Changes to a nanobody against a Cytophagales STAS/SEC14 domain-containing protein

The target was a STAS/SEC14 domain-containing protein from Cytophagales.

Target sequence: MTEFEVLADTPKYSIKLNPEVPCLMIKWRGDMESESYRQALNDTIVWMKERQISKIINDDRKIKKGLAPKDQKWAMGDWLERALEAGYQSMAIIEERDFFKRFPATQLSAMTRMHFQGLVKIEYFSTVKAAEEWIKVA

Starting nanobody (numbered sequentially, without an antibody scheme): DVQLQASGGGSVQAGGSLRLSCVASQNTSSFRFSGWYRQVPGSQRERVALIRDDNALYAGSVEGRFTISRDNAKNSIYLQMNNLKPEDSAVYYCRAASRSSYWGQGTQVTVSS

Folding the sequences together gives this model.
């Protein structure tokens, strides 16, 4: 039985190490609160440094509301700079798709993705398999 | 360790241009990213521009007016500042980042109305 190593496990999210990519895999269990969101992202800095990981899969499928603007600004400023120093290169985001969700209510808007695409690679997927295949070469 | 030497600041009238230079003691292609920051006395240092693999990110207040670039043959990072405004007056610092960040000593830019 191969289970990925659990690096963090809280009521709001988990972080696992997928050694085959390698990458961090964040899975959200519900809507993000500012404290949980910032804690999860700070944890990724620790593990990217400790395990020399540059890639993240972020599973947002259970999230119903987007991030507060203050948290988006924090992630694009403080977290991004620290993540880049830690070696951050790419993120695959997995979100639930259906007819009413094709029009975005995601944590990262299309404008945010375009804004950062030159510095980091960010792409969206509806399945874990597609995300894993993409992140291997991203 | 990396040493960064910033230069090119000075005084100009509003609407003018300046080009800042930052020379690194090692090859600039080895950095994960580089950038320019600015600081007004009594305030926190703020990000102006970042560059990685010839792709740039700008602060909204300078987008369209400033251009960050690098020349790996000269181990240099540049900030071209056009259409300068009085609110652009600050000490400008270059940054180069790998596992750690390295900072230049700063160069003063003063824009008079």
């Amino acid at each position: 039985m191969t289970e990925f190593e659990v690096l963090a496990d809280t009521p709001k999210y988990s972080i696992k190490l997928n050694p085959e990519v390698p990458c961090l895999m964040i899975k959200w269990r519900g809507d993000m609160e500012s404290e949980s969101y910032r804690q999860a992202l700070n944890d990724t800095i620790v593990w990217m440094k400790e395990r020399q990981i540059s890639k993240i899969i972020n599973d947002d499928r259970k999230i119903k509301k987007g991030l507060a603007p203050k948290d988006q600004k924090w992630a694009m400023g403080d977290w991004l700079e620290r993540a880049l120093e830690a070696g951050y290169q790419s993120m695959a985001i997995i979100e639930e798709r259906d007819f009413f969700k094709r029009f975005p209510a995601t944590q990262l808007s299309a404008m945010t993705r375009m804004h950062f695409q030159g510095l980091v690679k960010i792409e969206y997927f509806s399945t874990v398999k597609a995300a894993e295949e993409w992140i291997k070469v991203a | 360790d990396v040493q960064l030497q910033a230069s090119g600041g000075g005084s100009v009238q509003a609407g003018g241009s300046l080009r800042l230079s930052c020379v690194a003691s090692q090859n600039t292609s080895s950095f994960r990213f580089s950038g320019w920051y600015r600081q007004v006395p009594g305030s926190q240092r703020e990000r102006v521009a970042l560059i990685r693999d010839d792709n740039a990110l700008y602060a909204g207040s300078v987008e369209g007016r400033f251009t960050i670039s690098r020349d790996n043959a000269k181990n240099s990072i540049y900030l071209q500042m056009n259409n300068l405004k009085p609110e652009d007056s600050a000490v400008y610092y270059c940054r180069a980042a790998s596992r750690s960040s390295y900072w230049g000593q700063g160069t003063q830019v003063t824009v008079s109305s």

All structures and all shifts in binding described here were predicted by computation, and none was checked by experiment.

Design 1. When F33Y+Y58T was modeled in the starting nanobody, the complex with the target was destabilized. The binder's F33, in CDR1, had rested against L84 and E85 on a target helix, while Y58, in CDR2, had made no consistent contact. The variant could not be placed reliably on the target, so its new contacts were unknown. A hydroxyl added beside a leucine may have been unwelcome, but the loss of the ring at position 58 could also have been responsible. The starting nanobody remained the incumbent, the best design so far.

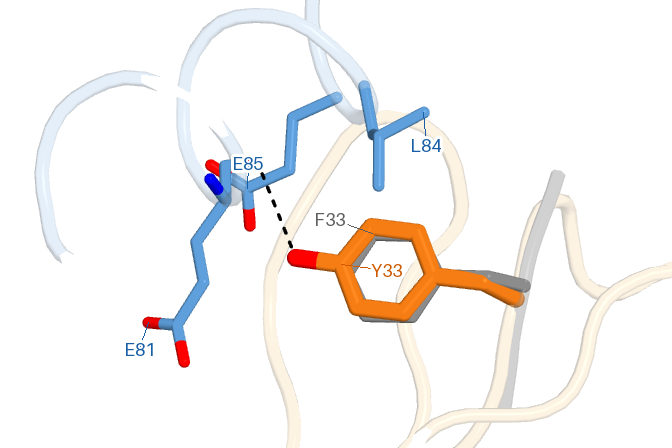
The F33Y change near target E81, L84 and E85, with the old side chain in gray, the new one in orange and target residues in blue. Only one of the repeated predictions is pictured each time, with dashes for its possible hydrogen bonds; the text goes by what most predictions agree on, which may be fewer bonds.

Design 2. With I51L+S101Y, binding was expected to decrease relative to the incumbent. I51, in CDR2, had only grazed the target's L119, and S101, in CDR3, had formed a hydrogen bond with the target's E85. No dependable binding arrangement emerged for the variant. Tyrosine holds its hydroxyl much farther out than serine does, and leucine branches differently from isoleucine, so either change might have disturbed the fit. Neither was kept.

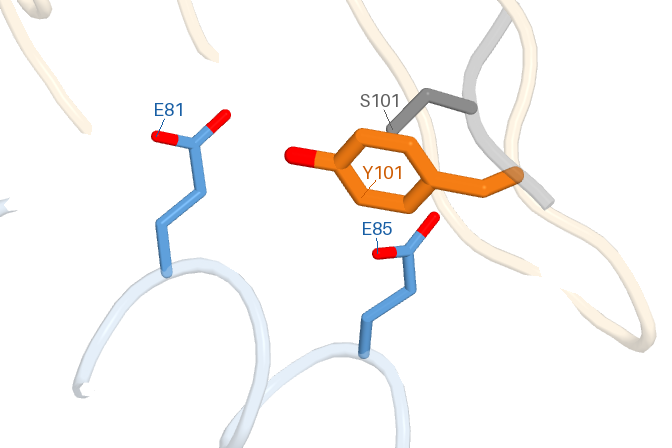
The S101Y change near target E81 and E85.

Design 3. R32D, in CDR1, was predicted to favor binding to the target. The arginine had hydrogen-bonded to the backbone of the target's E85 and lain against G87, whereas the aspartate only brushed L84 and G87. The new contacts appeared in CDR3, where the binder's R99 met the target's Q52 and formed hydrogen bonds with the backbone of E85 and A86. Removing a long, positive side chain may have let R99 approach this stretch. A residue that makes contacts is therefore not necessarily the best one for its position. R32D was carried forward into the new incumbent.

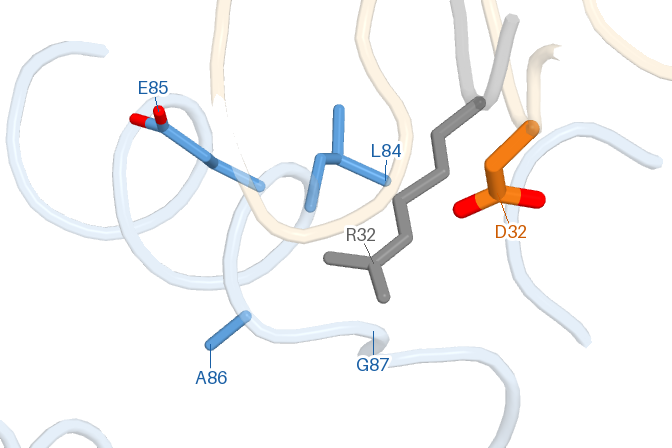
The R32D change near target L84, E85, A86 and G87.

Design 4. When L50W was modeled, the complex was strongly destabilized. L50, in CDR2, had made a nonpolar contact with L119 in a target loop, and with tryptophan there the binder's position became uncertain. Both side chains are hydrophobic, so size and shape were the likelier problem: a rigid double ring probably could not fit where a leucine had. The incumbent kept L50.

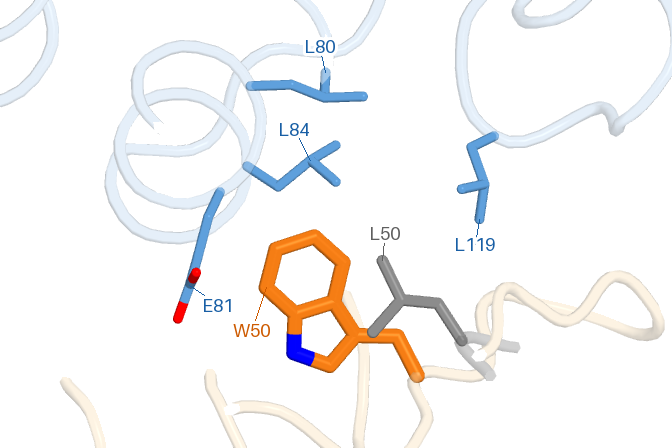
The L50W change near target L80, E81, L84 and L119.

Design 5. For F33D, binding was expected to fall far below that of the incumbent. The change removed the ring that had covered the target's L84 and E85, and the model no longer settled on a credible complex. Aspartate offers little nonpolar surface to a leucine and would bring a negative charge close to a glutamate. That reading, consistent with design 1, suggested a preference for a nonpolar side chain here. F33 stayed.

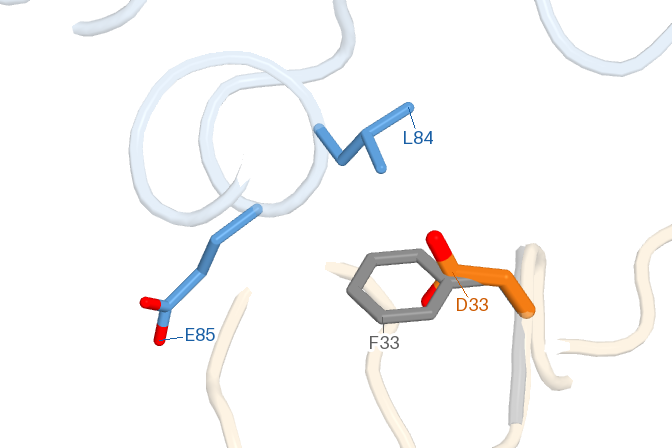
The F33D change near target L84 and E85, with the variant laid onto the earlier design's pose.

Design 6. N55R+A56T, in CDR2, favored binding in the prediction. N55 had touched only the target's G118. R55 hydrogen-bonded to the backbone of G118 and L119 and lay along both residues and K121. Arginine suits an exposed loop because its tip can donate hydrogen bonds to backbone carbonyls while its long stem covers neighboring surface. Position 56 remained peripheral, with alanine skimming the target's Q117 and threonine skimming Q117 and L119.

Elsewhere, the binder's D32 gained a hydrogen bond to the target's Q89, while R47 lost its close packing with target E81 and R99 lost its backbone bond to target E85. The contacts pointed toward R55 as the larger contributor, but neither change was tested alone. Both joined R32D in the incumbent.

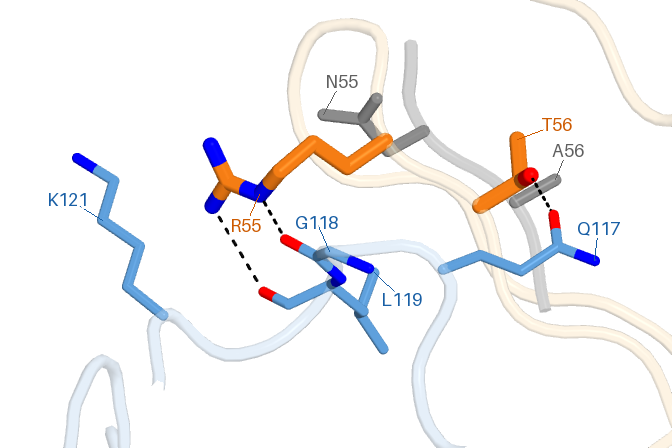
The N55R+A56T changes near target Q117, G118, L119 and K121.

Design 7. When D32E was modeled, the complex was destabilized. Glutamate kept the negative charge but lost the hydrogen bond to the target's Q89, making only glancing contact with L84, E85 and G87. The binder's R99 also lost the contacts it had by then with the target's M48, Q52 and S54. One extra methylene probably carried the carboxylate out of position, which suggested that length mattered as well as charge. D32 was retained.

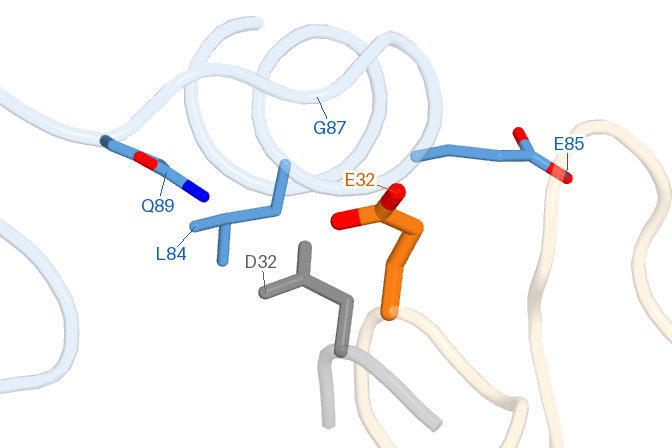
The D32E change near target L84, E85, G87 and Q89.

Design 8. With A97H, in CDR3, binding was expected to increase relative to the incumbent. Alanine had made no lasting contact with the target. Histidine reached E85, lying against it and hydrogen-bonding to its backbone, and the binder's R95 also came to rest against that glutamate. A polar ring apparently suited this spot by supplying both surface and a hydrogen bond. R99 lost the same contacts as in design 7, this time in a design that improved, so they did not appear to be essential. A97H was added to the incumbent.

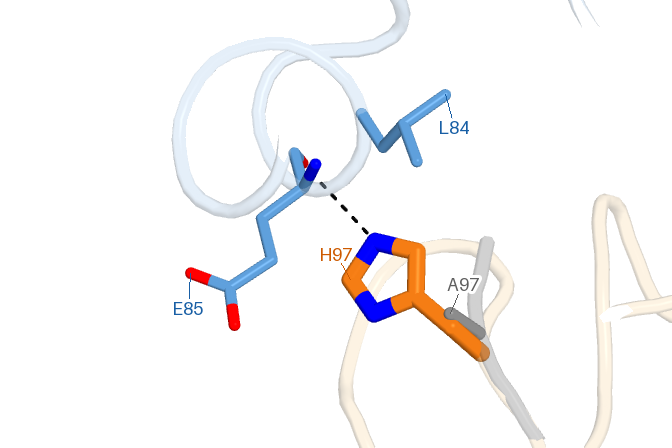
The A97H change near target L84 and E85.

Design 9. R55F was predicted to disfavor binding strongly. Arginine had been hydrogen-bonded to the backbone of the target's G118 and in contact with G118, L119 and K121. With phenylalanine, no trustworthy placement of the binder was found. The ring is bulky and cannot donate a hydrogen bond, and since the earlier asparagine had also supported a complex, the position seemed to prefer a polar side chain. R55 stayed.

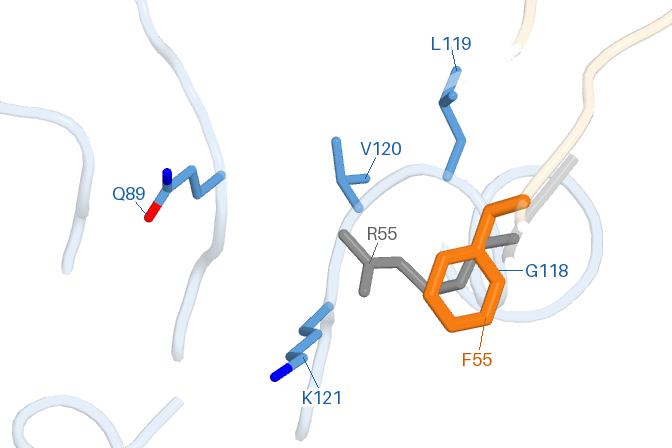
The R55F change near target Q89, G118, L119, V120 and K121.

Design 10. When R55T+L57V was modeled, the complex was greatly destabilized. The pair replaced both the arginine that followed the target's G118 loop and the CDR2 leucine that sat against its F116 and L119, and the resulting geometry was too uncertain to interpret. Threonine and valine are short and branch close to the backbone, so both may have fallen short of the target. Their effects could not be separated, and both were discarded.

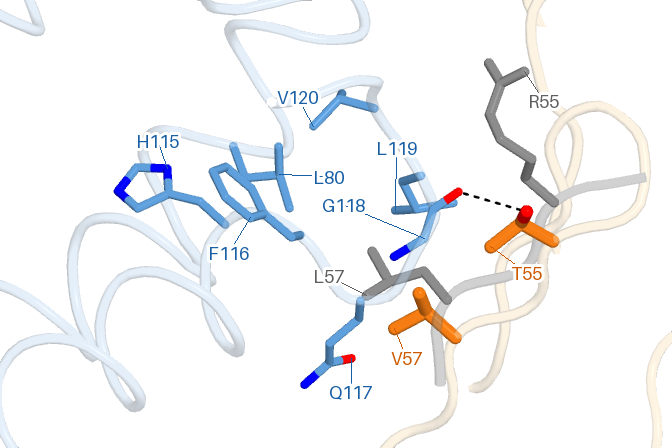
The R55T+L57V changes near target L80, H115, F116, Q117, G118, L119 and V120.

Design 11. With T56R, binding was expected to stay about level with the incumbent. Threonine had made only faint contact with the target from F116 through L119, and arginine was similarly loose beside Q117, G118 and L119. That so large a shift in size and charge mattered so little suggested a side chain facing mostly into solvent. With no clear gain, the incumbent kept T56.

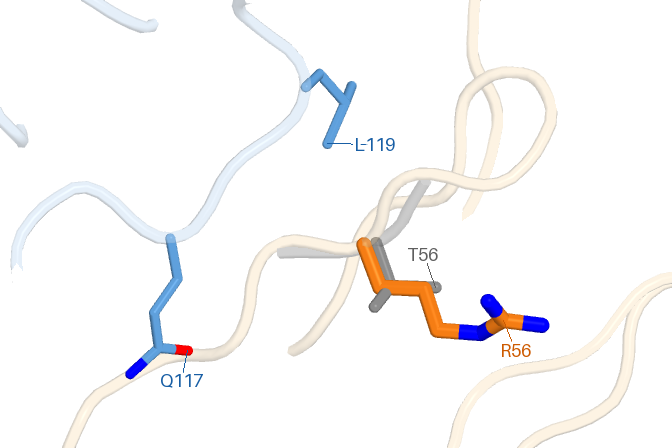
The T56R change near target Q117 and L119.

Design 12. R52I, in CDR2, strongly disfavored binding in the model. The binder's R52 had hydrogen-bonded to the backbone of both Y88 and L119, bridging two target loops while also leaning on L119. The isoleucine variant had no well-defined position on the target. Isoleucine could in principle contact a leucine, but its side chain could replace neither hydrogen bond, which probably explained the loss. R52 was kept.

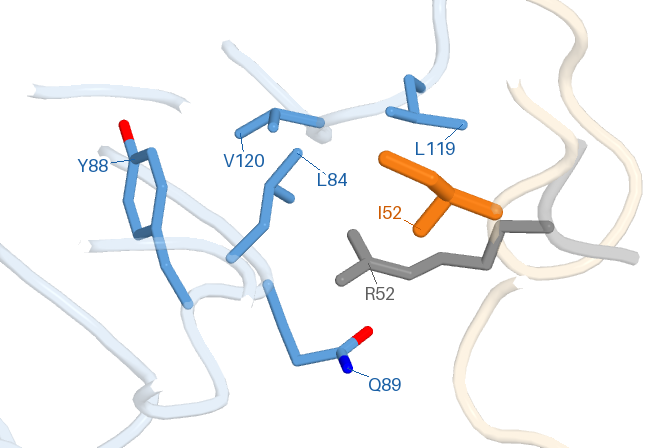
The R52I change near target L84, Y88, Q89, L119 and V120, with the variant laid onto the earlier design's pose.

Design 13. When R52V was modeled, the complex was severely destabilized. Valine likewise lacked the means to bond with the backbone of the target's Y88 and L119, and again no convincing complex formed. Because a smaller side chain did not help, crowding by isoleucine was a less likely explanation for design 12 than the loss of arginine's reach and hydrogen-bond donors. The incumbent was unchanged.

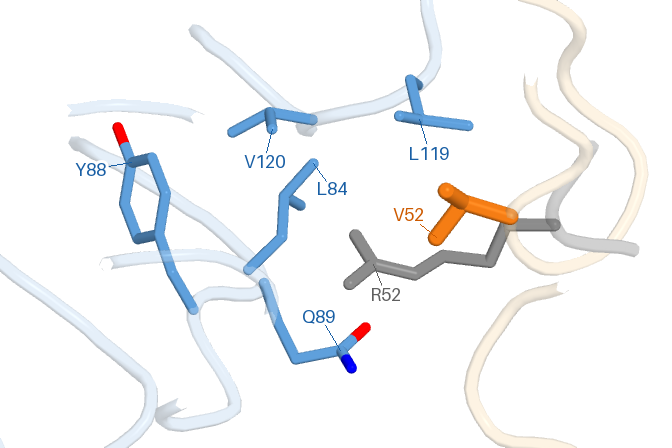
The R52V change near target L84, Y88, Q89, L119 and V120, with the variant laid onto the earlier design's pose.

Design 14. For L57F, binding was expected to decrease relative to the incumbent. Leucine had nestled against the target's F116 and L119, whereas phenylalanine kept L119 but traded F116 for the polar Q117. The binder's framework residue R47 gained a hydrogen bond to the backbone of the target's G77, which evidently did not compensate. The larger, flatter ring seemed a poorer match for this nonpolar patch, and L57 stayed.

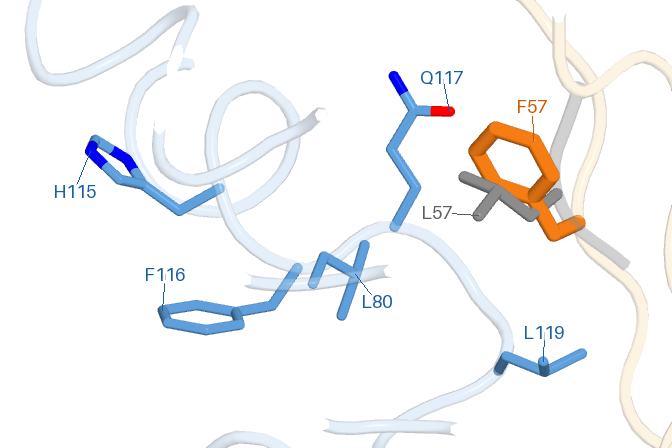
The L57F change near target L80, H115, F116, Q117 and L119.

Design 15. D32H was predicted to disfavor binding by a wide margin. Histidine lay against the target's G87 and gave up the aspartate's hydrogen bond to Q89. That one bond did not readily explain the size of the drop. Still, arginine, glutamate and histidine had now each fared worse than aspartate, suggesting that this position suited a side chain that was both short and acidic. D32 was retained.

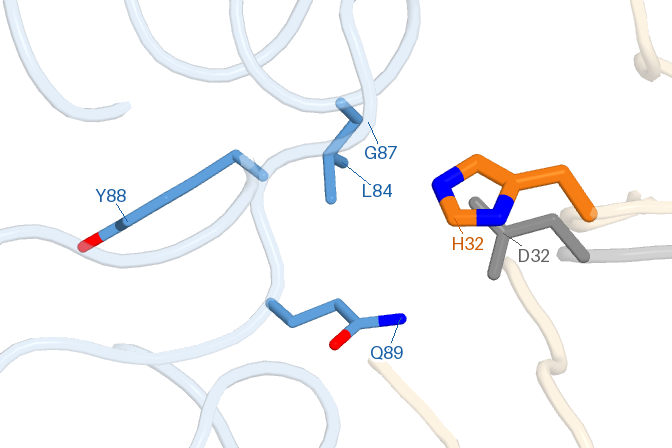
The D32H change near target L84, G87, Y88 and Q89.

Design 16. When R52F+L57R was modeled, the complex was strongly destabilized. The pair put a nonpolar ring where R52 had bonded to the backbone of the target's Y88 and L119, and a charge where L57 had met its F116 and L119. The variant could not be positioned with any certainty. Both changes plausibly mismatched their surroundings, as earlier results at these positions suggested, but neither could be blamed alone. Neither was kept.

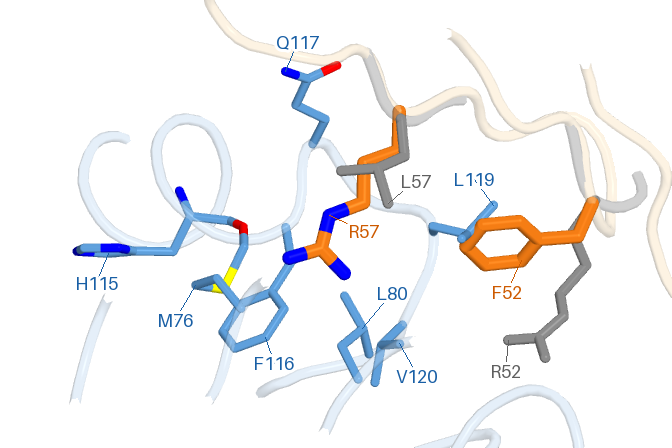
The R52F+L57R changes near target M76, L80, H115, F116, Q117, L119 and V120, with the variant laid onto the earlier design's pose.

The best design overall was design 8, which carried R32D+N55R+A56T+A97H. It was predicted to bind far better than the starting nanobody, and its interface was modeled with confidence.

Final sequence: DVQLQASGGGSVQAGGSLRLSCVASQNTSSFDFSGWYRQVPGSQRERVALIRDDRTLYAGSVEGRFTISRDNAKNSIYLQMNNLKPEDSAVYYCRAHSRSSYWGQGTQVTVSS

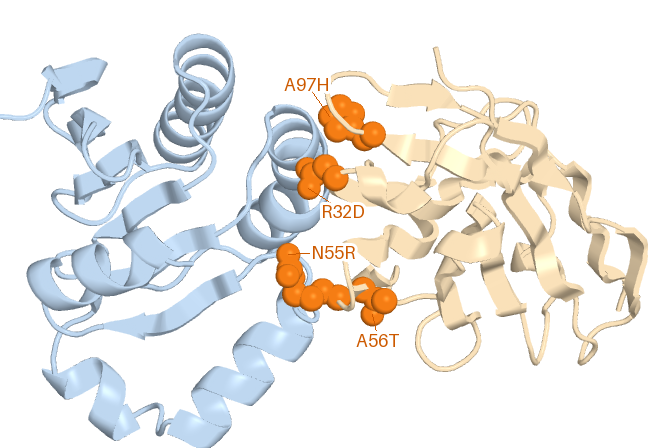
The final complex, with the target in pale blue, the binder in pale orange and the side chains that differ from the start as orange spheres.

The predictions favored a binder that engaged two neighboring parts of this target. At the acidic helix, the binder's R47 and R95 formed salt bridges with E81, R95 also paired with E85, and Y37 hydrogen-bonded to E81, although these three binder positions were never varied. Beside them, the models favored a polar ring, H97, against target E85, a nonpolar ring, F33, against target L84, and the short, acidic D32 next to target Q89.

Around the target's L119, the predictions favored leucine-sized hydrophobic side chains at binder positions 50 and 57, the latter also reaching target F116. They favored long hydrogen-bond donors for the exposed loop backbone, with R52 bridging target Y88 and L119 and R55 bonding to G118. The binder's Y58 and E63 added hydrogen bonds to target Q117, while position 56 appeared tolerant. The changes to avoid, according to the models, were large aromatic rings at 50 or 57, nonpolar replacements at 52 or 55, a negative charge at 33, and a side chain longer or bulkier than aspartate at 32.